Interviewer: The target is zebrafish Band 4.1-like protein 4 (epb41l4a): FYCEVLLLDESKLILTTQQQGIKKSTRGSVVLDYVFSHVNLAETEYFGVRYCDRSHQTFWLDPSKTLAEHKDLIATGPPYTLYFGVKFYAEDPGKLKEEITRYQFFLQVKQDVLQGRLPCAFNISAQLAALAIQSELGDYDPYKHTAGYVSEYRFVPDQKEDLEDSIEQIHKTLLGQVPAEAENNYLAIAKTLEMYGVDLHPVFGEKQAEYFLGLTPVGVVVYKNKTQVGKYFWPRITKVYFKETQFELRVLGRDCNETSFFFDAASKTACKNLWKCCVEHHTFFRMPE

The starting nanobody is: ELQLVESGGGLVQAGGSLTVSCAASGRTFSSYAMGWSRQAPGKERELVAGITYGGSTYYADTVKGRFTISRDNAKNTLYLQMNSLKPEDTAMYYCAAGDEGTYTIHPSEYDYWGQGTQVTVSG

Structure prediction before any mutation:
């Protein structure tokens, strides 16, 4: 067994039979524990390890199953590639108890912005990027940060010179913010964005109309043409069911009547994965602390 | 056909603890979603705890923090650990099973049922 676990800081953790004793009979929880220990996490409930199948579908490693029971993972290797990341986005990352937990959230959300999963307007993009630069470089210093220094870093998918100029001007205003403070301020802004913590799954409705189901910290959101057309909070969801490619979400209305919504996934595998992710979100978020 | 048999019910004092068990036979236990429901005299059956095919657990608000559902796939056995028992917990407790896609608060969505075990909380 040979795998690389890609971490959020762009480093790798190599796990092998020879070094760690990891075999196909090893439970996913053992792999997760190695990763959590390596990054010094105690608040592990927010995090997981993902893999992609040959069809580029993404799955969370199941801690209760052996690696061999992850058939779509085993079919991809050896070698195997795993991805550490945030599984359940805290609604308020500022309430996370440990700085190392907030740091990992910062790294994840920074990646989400960079890869276009968390869209933000020009002014918000500039603020986030300036906070990221303050964390990475410290205070603006005209002898270190020569003209165009922002262009050596990437913070958003379409980073043009006008944005980079704005980032520099904001960086100059952040003097005295230590890295942890800048990272917390980054998260405080990012948590307010519409797509924060949204796990999108493509589905089809009636007449094969295309939708996305967003699994979010507060509930399930239905998107059509990038527009929210429905929002169902976790405490109002009374049933999540799948059979074959059909997915059912049942919701309790204010009138005490329940309504079922039906969607089709592209495959049986995609449907089961959507169901599993939805159930896991519901169990994690339906009971606010 | 999946067969479910509950055991471990009895009389217990308020504040006490009790574990009820459900033995499953017939088919592969690990492929089912499982749950515990209860029915008090004159009341409708209510779901108190569930465990999905994937192992996620969930609880009715009235028992959360006091009850723990678990399963042992090697023994084909479902458990409900009940702590800090109250007289309101007095009921017939039923083991239930549904197909792998089942995740619901509604007892009627389960396909297989045991005969029940009585739990009585005095005091």
């Amino acid at each position: 067994f040979y795998c690389e676990v890609l971490l959020l800081d762009e480093s790798k953790l190599i796990l092998t039979t020879q070094q760690q004793g990891i075999k196909k009979s090893t439970r996913g929880s053992v792999v997760l524990d190695y990763v959590f220990s390596h990054v010094n996490l105690a608040e592990t409930e927010y995090f997981g390890v993902r893999y992609c199948d040959r069809s580029h579908q993404t799955f969370w490693l199941d801690p209760s199953k052996t690696l061999a029971e992850h058939k779509d993972l085993i079919a991809t290797g050896p070698p195997y590639t795993l991805y550490f990341g945030v599984k359940f986005y805290a609604e308020d990352p500022g309430k996370l108890k440990e700085e190392i937990t907030r740091y990992q959230f910062f790294l994840q959300v920074k990646q989400d912005v960079l890869q276009g999963r968390l869209p933000c307007a020009f002014n918000i993009s500039a603020q986030l990027a300036a906070l990221a630069i303050q964390s990475e470089l410290g205070d603006y210093d005209p002898y270190k940060h020569t003209a165009g220094y922002v262009s050596e870093y990437r913070f958003v998918p379409d980073q043009k010179e006008d944005l980079e100029d704005s980032i520099e001007q904001i960086h100059k205003t952040l003097l005295g913010q230590v890295p942890a403070e800048a990272e917390n301020n980054y998260l405080a802004i990012a948590k307010t964005l519409e797509m924060y913590g949204v796990d999108l799954h493509p589905v089809f409705g009636e007449k094969q109309a295309e939708y996305f189901l967003g699994l979010t910290p507060v509930g399930v959101v239905v998107y059509k043409n990038k527009t929210q057309v429905g929002k169902y909070f976790w405490p109002r969801i009374t049933k999540v069911y799948f059979k074959e490619t059909q997915f059912e979400l049942r919701v309790l209305g204010r009138d005490c009547n329940e309504t079922s919504f039906f969607f089709d996934a592209a495959s049986k595998t995609a449907c089961k994965n959507l169901w599993k992710c939805c159930v896991e979100h519901h169990t994690f978020f339906r009971m606010p602390e | 056909e999946l067969q479910l048999v509950e055991s471990g019910g009895g009389l217990v004092q308020a504040g006490g603890s009790l574990t009820v068990s459900c033995a499953a036979s017939g088919r592969t236990f690990s492929s089912y979603a499982m749950g515990w429901s209860r029915q008090a005299p004159g009341k409708e059956r209510e779901l108190v705890a569930g465990i999905t095919y994937g192992g996620s657990t969930y609880y009715a608000d009235t028992v959360k923090g006091r009850f723990t559902i678990s399963r042992d796939n090697a023994k084909n056995t479902l458990y409900l650990q009940m702590n800090s028992l109250k007289p309101e917990d007095t009921a017939m407790y039923y083991c239930a099973a549904g197909d792998e896609g089942t995740y619901t608060i509604h007892p009627s969505e389960y396909d297989y049922w045991g005969q029940g075990t009585q739990v009585t909380v005095s005091g």

With each chain numbered sequentially, where do they meet?

Designer: The structures and outcomes here are all computed predictions, untested by experiment. The binder's CDR3 runs along target strand T238 to F242, with Y103 and I105 making backbone hydrogen bonds to target V240 and T238. CDR2 rests against the target helix bearing K272 and W275. Each trial starts from the best design so far, the parent.

Interviewer: What comes of S56→F + T104→L?

Designer: Predicted affinity is about unchanged, so the parent stays. F56 packs against target V279 and E280, which serine only grazes. L104 trades threonine's contacts with target T238 and K239 for packing on H282, and binder I105 loses its backbone bond. The gains and losses may cancel.

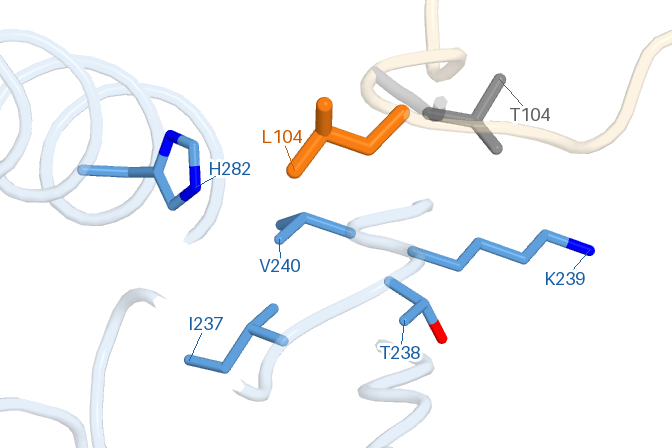
T104→L, with the old side chain gray, the new one orange, and target residues including T238, K239 and H282 blue. These views use one predicted model apiece and draw its polar contacts as dashes; some don't hold up in repeat predictions, and the text doesn't count them.

Interviewer: And T104→W + E109→Y?

Designer: Computed binding goes down sharply, and the pair is dropped. The binder cannot be placed reliably, so its new contacts are unknown. Losing T104's hydrogen bond and E109's salt bridges to target K239 and R250 could both matter.

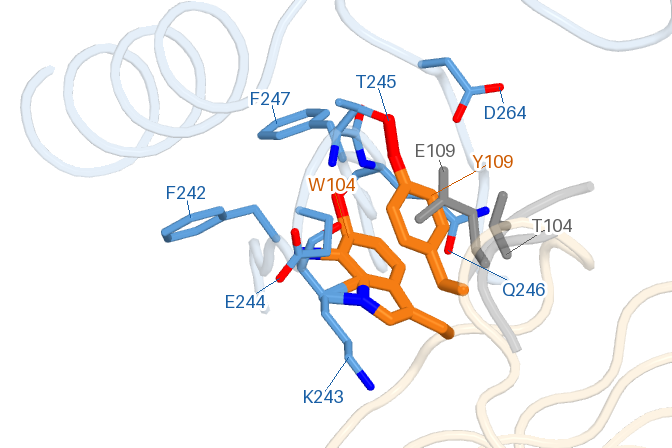
T104→W + E109→Y, with the old binder overlaid on the new pose, near target F242, K243 and E244.

Interviewer: What about Y53→S + I105→F?

Designer: This is expected to be a weaker binder, so the parent stands. S53 gives up tyrosine's packing on target K272. F105 lies against target H282 instead of pairing with the T238 backbone, suggesting that the ring pulls CDR3 off the strand there.

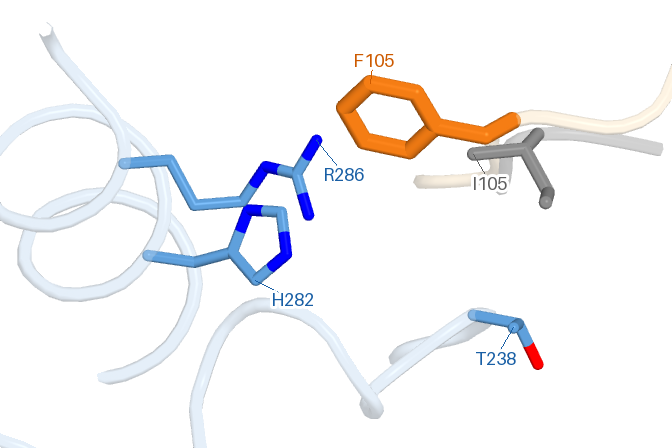
I105→F with target T238, H282 and R286.

Interviewer: How does Y53→S + S56→Y fare?

Designer: Predicted affinity increases, and this becomes the parent. S53 only brushes target W275, but Y56 covers target V279 and E280 and hydrogen-bonds to E280. Tyrosine plausibly suits this mixed surface by offering both a ring and a hydroxyl. Since Y53→S appears here too, I105→F looks the likelier cause of the previous loss.

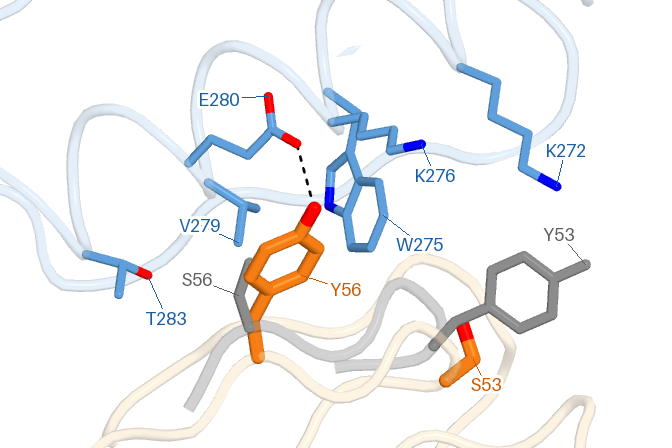
Y53→S + S56→Y with target K272, W275, V279 and E280.

Interviewer: What does R27→F + S31→Y + S108→D do?

Designer: It is expected to hurt greatly and is discarded. No dependable pose emerges. None of the three original residues holds a steady target contact, so the contacts don't explain it.

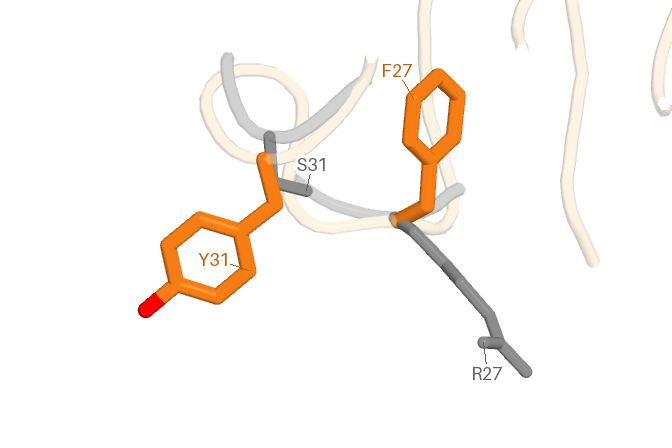
S31→Y and R27→F, with no target residue near enough to draw.

Interviewer: And Y56→R alone?

Designer: Predicted affinity decreases steeply, so Y56 stays. Tyrosine's packing and hydrogen bond give way to an uncertain pose. The starting design manages with serine here, so arginine itself may be the problem, perhaps repelled by target K276 despite the neighbouring E280.

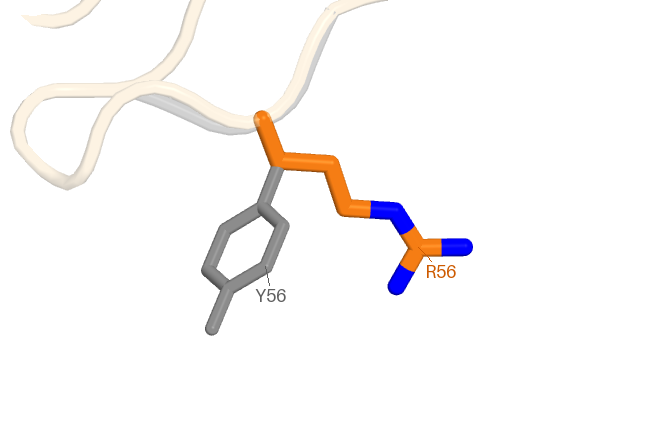
Y56→R, with the old binder overlaid on the new pose and no target residue within drawing range.

Interviewer: What happens with R27→F + G54→E + Y58→W?

Designer: Computed binding goes up, and all three carry forward. Where glycine has no steady contact, E54 forms salt bridges with target K65 and K272 and packs against K272 and W275. That apparently outweighs the like charge of nearby target D62. Binder position 27 stays out of contact, and 58 swaps a faint touch on target R286 for one on H282. E54 is the likeliest contributor, though it isn't isolated.

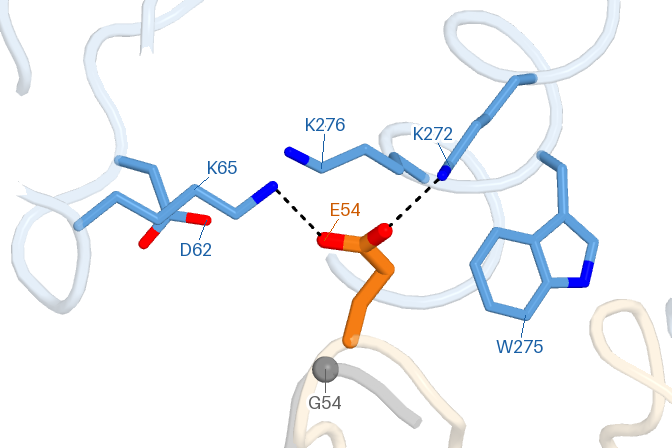
G54→E with target D62, K65, K272 and W275.

Interviewer: What of the reversal W58→Y?

Designer: Predicted affinity holds about level, and the parent keeps W58. Y58 loses the light touch on target H282, and binder E54 loses its packing on target K272. Tryptophan therefore seems to add little to the preceding gain.

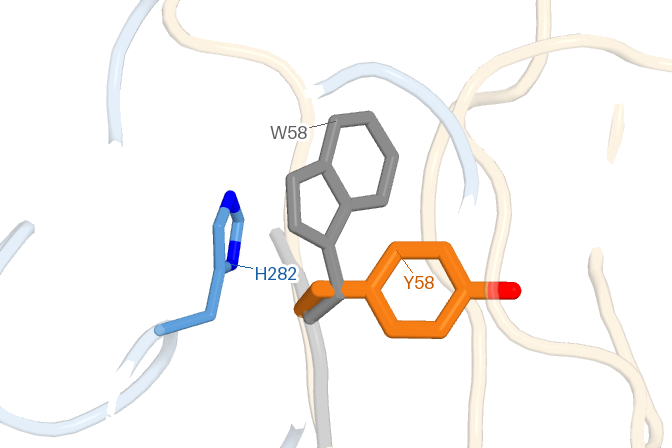
W58→Y with target H282.

Interviewer: How about G55→R + Y56→S + W58→Y?

Designer: Computed binding hardly moves, and the parent remains. S56 gives up tyrosine's packing on target K276, V279 and E280, along with its hydrogen bond. In exchange, R55 bonds to target S64, a contact glycine lacks, and Y58 settles against target R286. Binder T57 gains backbone hydrogen bonds to target T283 and R286, and binder Y59 gains one to R286. Together these may compensate for the ring.

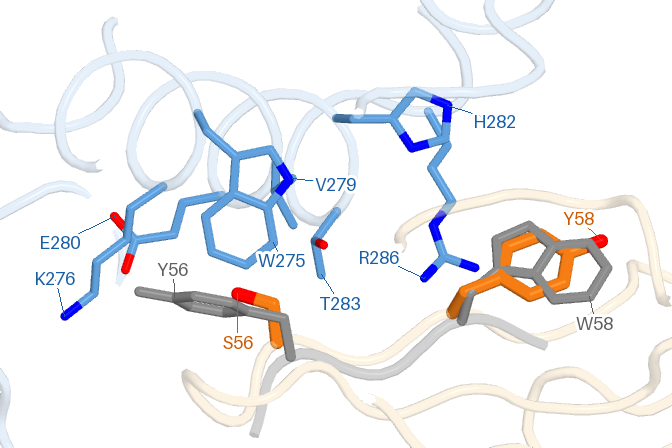
Y56→S and W58→Y with target V279, E280, T283 and R286.

Interviewer: And with alanine, G55→R + Y56→A + W58→Y?

Designer: That is expected neither to help nor to hurt, so it isn't kept. A56 skims target V279 and T283, R55 just reaches target S64, and Y58 has no lasting contact. Binder T57 again bonds to target T283, so a small residue at 56 may let the backbone approach the helix.

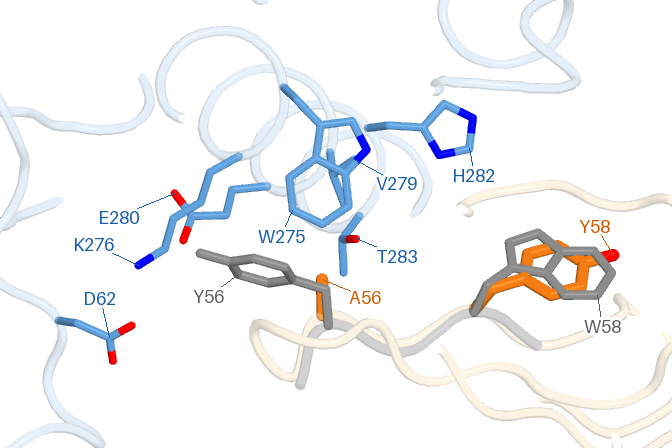
Y56→A and W58→Y with target V279, E280, H282 and T283.

Interviewer: What follows from S31→D + G55→R + Y56→S + K64→S?

Designer: Predicted affinity is much the same, leaving the parent in place. Binder position 31 has no steady contact either way, and framework position 64 loses its packing on target P288. R55 and S56 touch the target lightly, while binder T57's backbone bonds to target T283 and R286 may again offset the lost tyrosine.

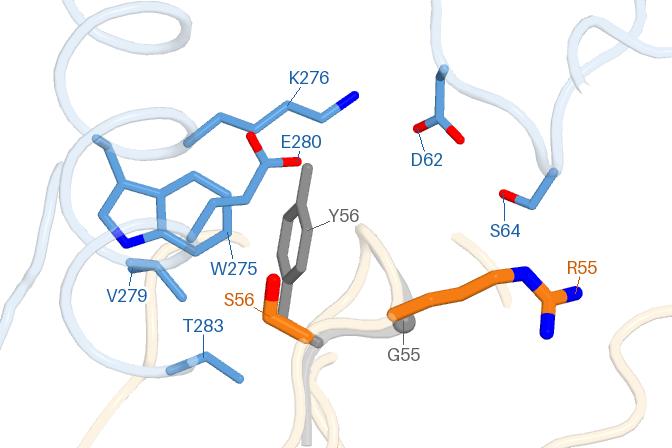
Y56→S and G55→R with target S64, V279, E280 and T283.

Interviewer: And G55→R + Y56→S + K64→E?

Designer: This is expected to enhance affinity slightly, and it becomes the parent. R55 and S56 again make only glancing contacts. E64 replaces lysine's packing on target P288 with light touches on R286, M287 and P288. A negative charge may suit the surroundings of target R286 better, but the gain is small and no trial tests that substitution alone.

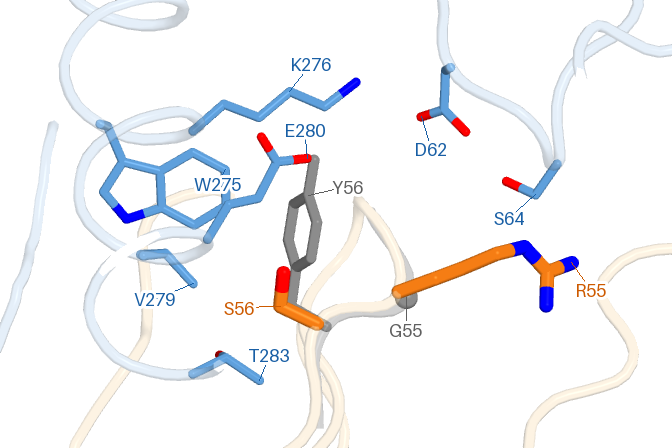
Y56→S and G55→R beside target S64, K276, V279 and E280.

Interviewer: What is the result of D99→I + H106→K?

Designer: It is expected to reduce affinity severely and is set aside. In the parent, D99 hydrogen-bonds to and packs against target Y241, as H106 does with target E258. The variant has no trustworthy pose. Isoleucine cannot supply aspartate's hydrogen bond, and lysine may not reproduce histidine's fit, but their effects can't be separated.

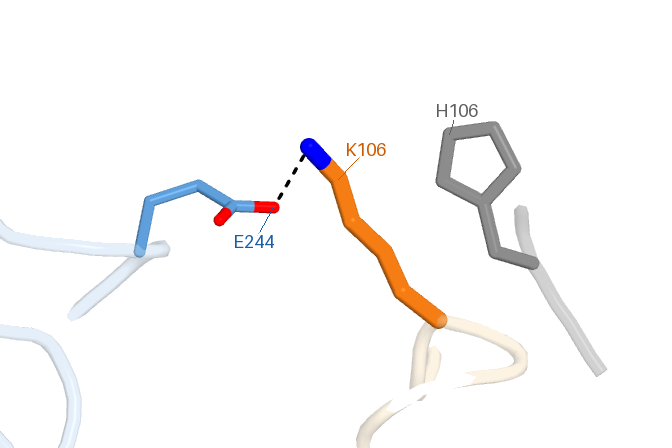
H106→K, with the old binder overlaid on the new pose, near target E244.

Interviewer: What about E54→T + G101→M + I105→H?

Designer: Computed binding goes far down, so the parent stays. The binder's placement becomes uncertain. Threonine cannot keep E54's salt bridges, which now include target K276. G101 and I105 pair with the target backbone at F242 and T238, and their replacements may disturb that pairing, especially if there is little room beside the glycine. Any of the three could be responsible.

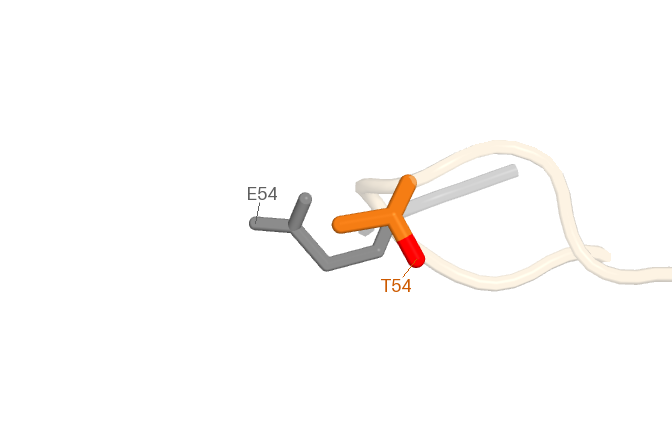
E54→T, with the old binder overlaid on the new pose and no target residue close enough to show.

Interviewer: Which design is best overall?

Designer: The one carrying R27→F + Y53→S + G54→E + G55→R + Y58→W + K64→E, with position 56 back at serine. It is expected to be a much stronger binder than the start, and its interface is predicted with confidence: ELQLVESGGGLVQAGGSLTVSCAASGFTFSSYAMGWSRQAPGKERELVAGITSERSTWYADTVEGRFTISRDNAKNTLYLQMNSLKPEDTAMYYCAAGDEGTYTIHPSEYDYWGQGTQVTVSG

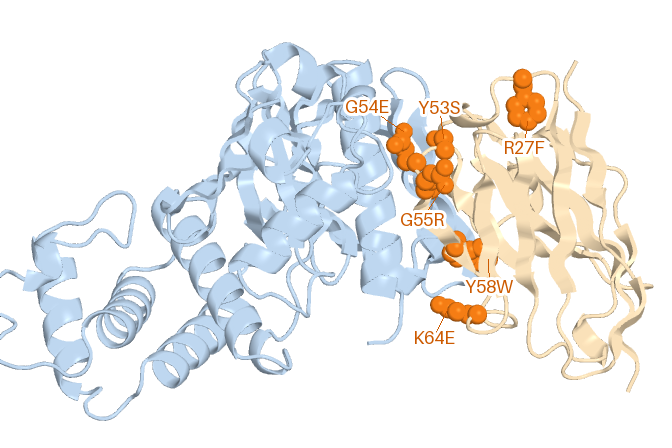
The final complex, with the target pale blue, the binder pale orange, and side chains that differ from the start as orange spheres.

Interviewer: So what does this target want from a binder?

Designer: The predictions favor a CDR3 that pairs with the target strand through the backbones of G101, Y103 and I105, with Y103's ring against target V240, V279 and H282. Polar binder side chains surround that core: D99 meets target Y241, E100 target K272, T104 target T238, H106 target E258, and E109 target K239 and R250.

Outside CDR3, they favor an acidic residue at binder position 54, among target K65, K272 and K276, with binder T52 against target W275. Framework acids may also suit target R286, which forms a salt bridge with binder D61. Binder position 56 accepts tyrosine, or a small residue alongside other substitutions, and 58 takes tyrosine or tryptophan.

The predictions disfavor arginine at binder position 56. They also argue against crowding the CDR3 backbone or stripping away its polar contacts, though that evidence comes from combined substitutions.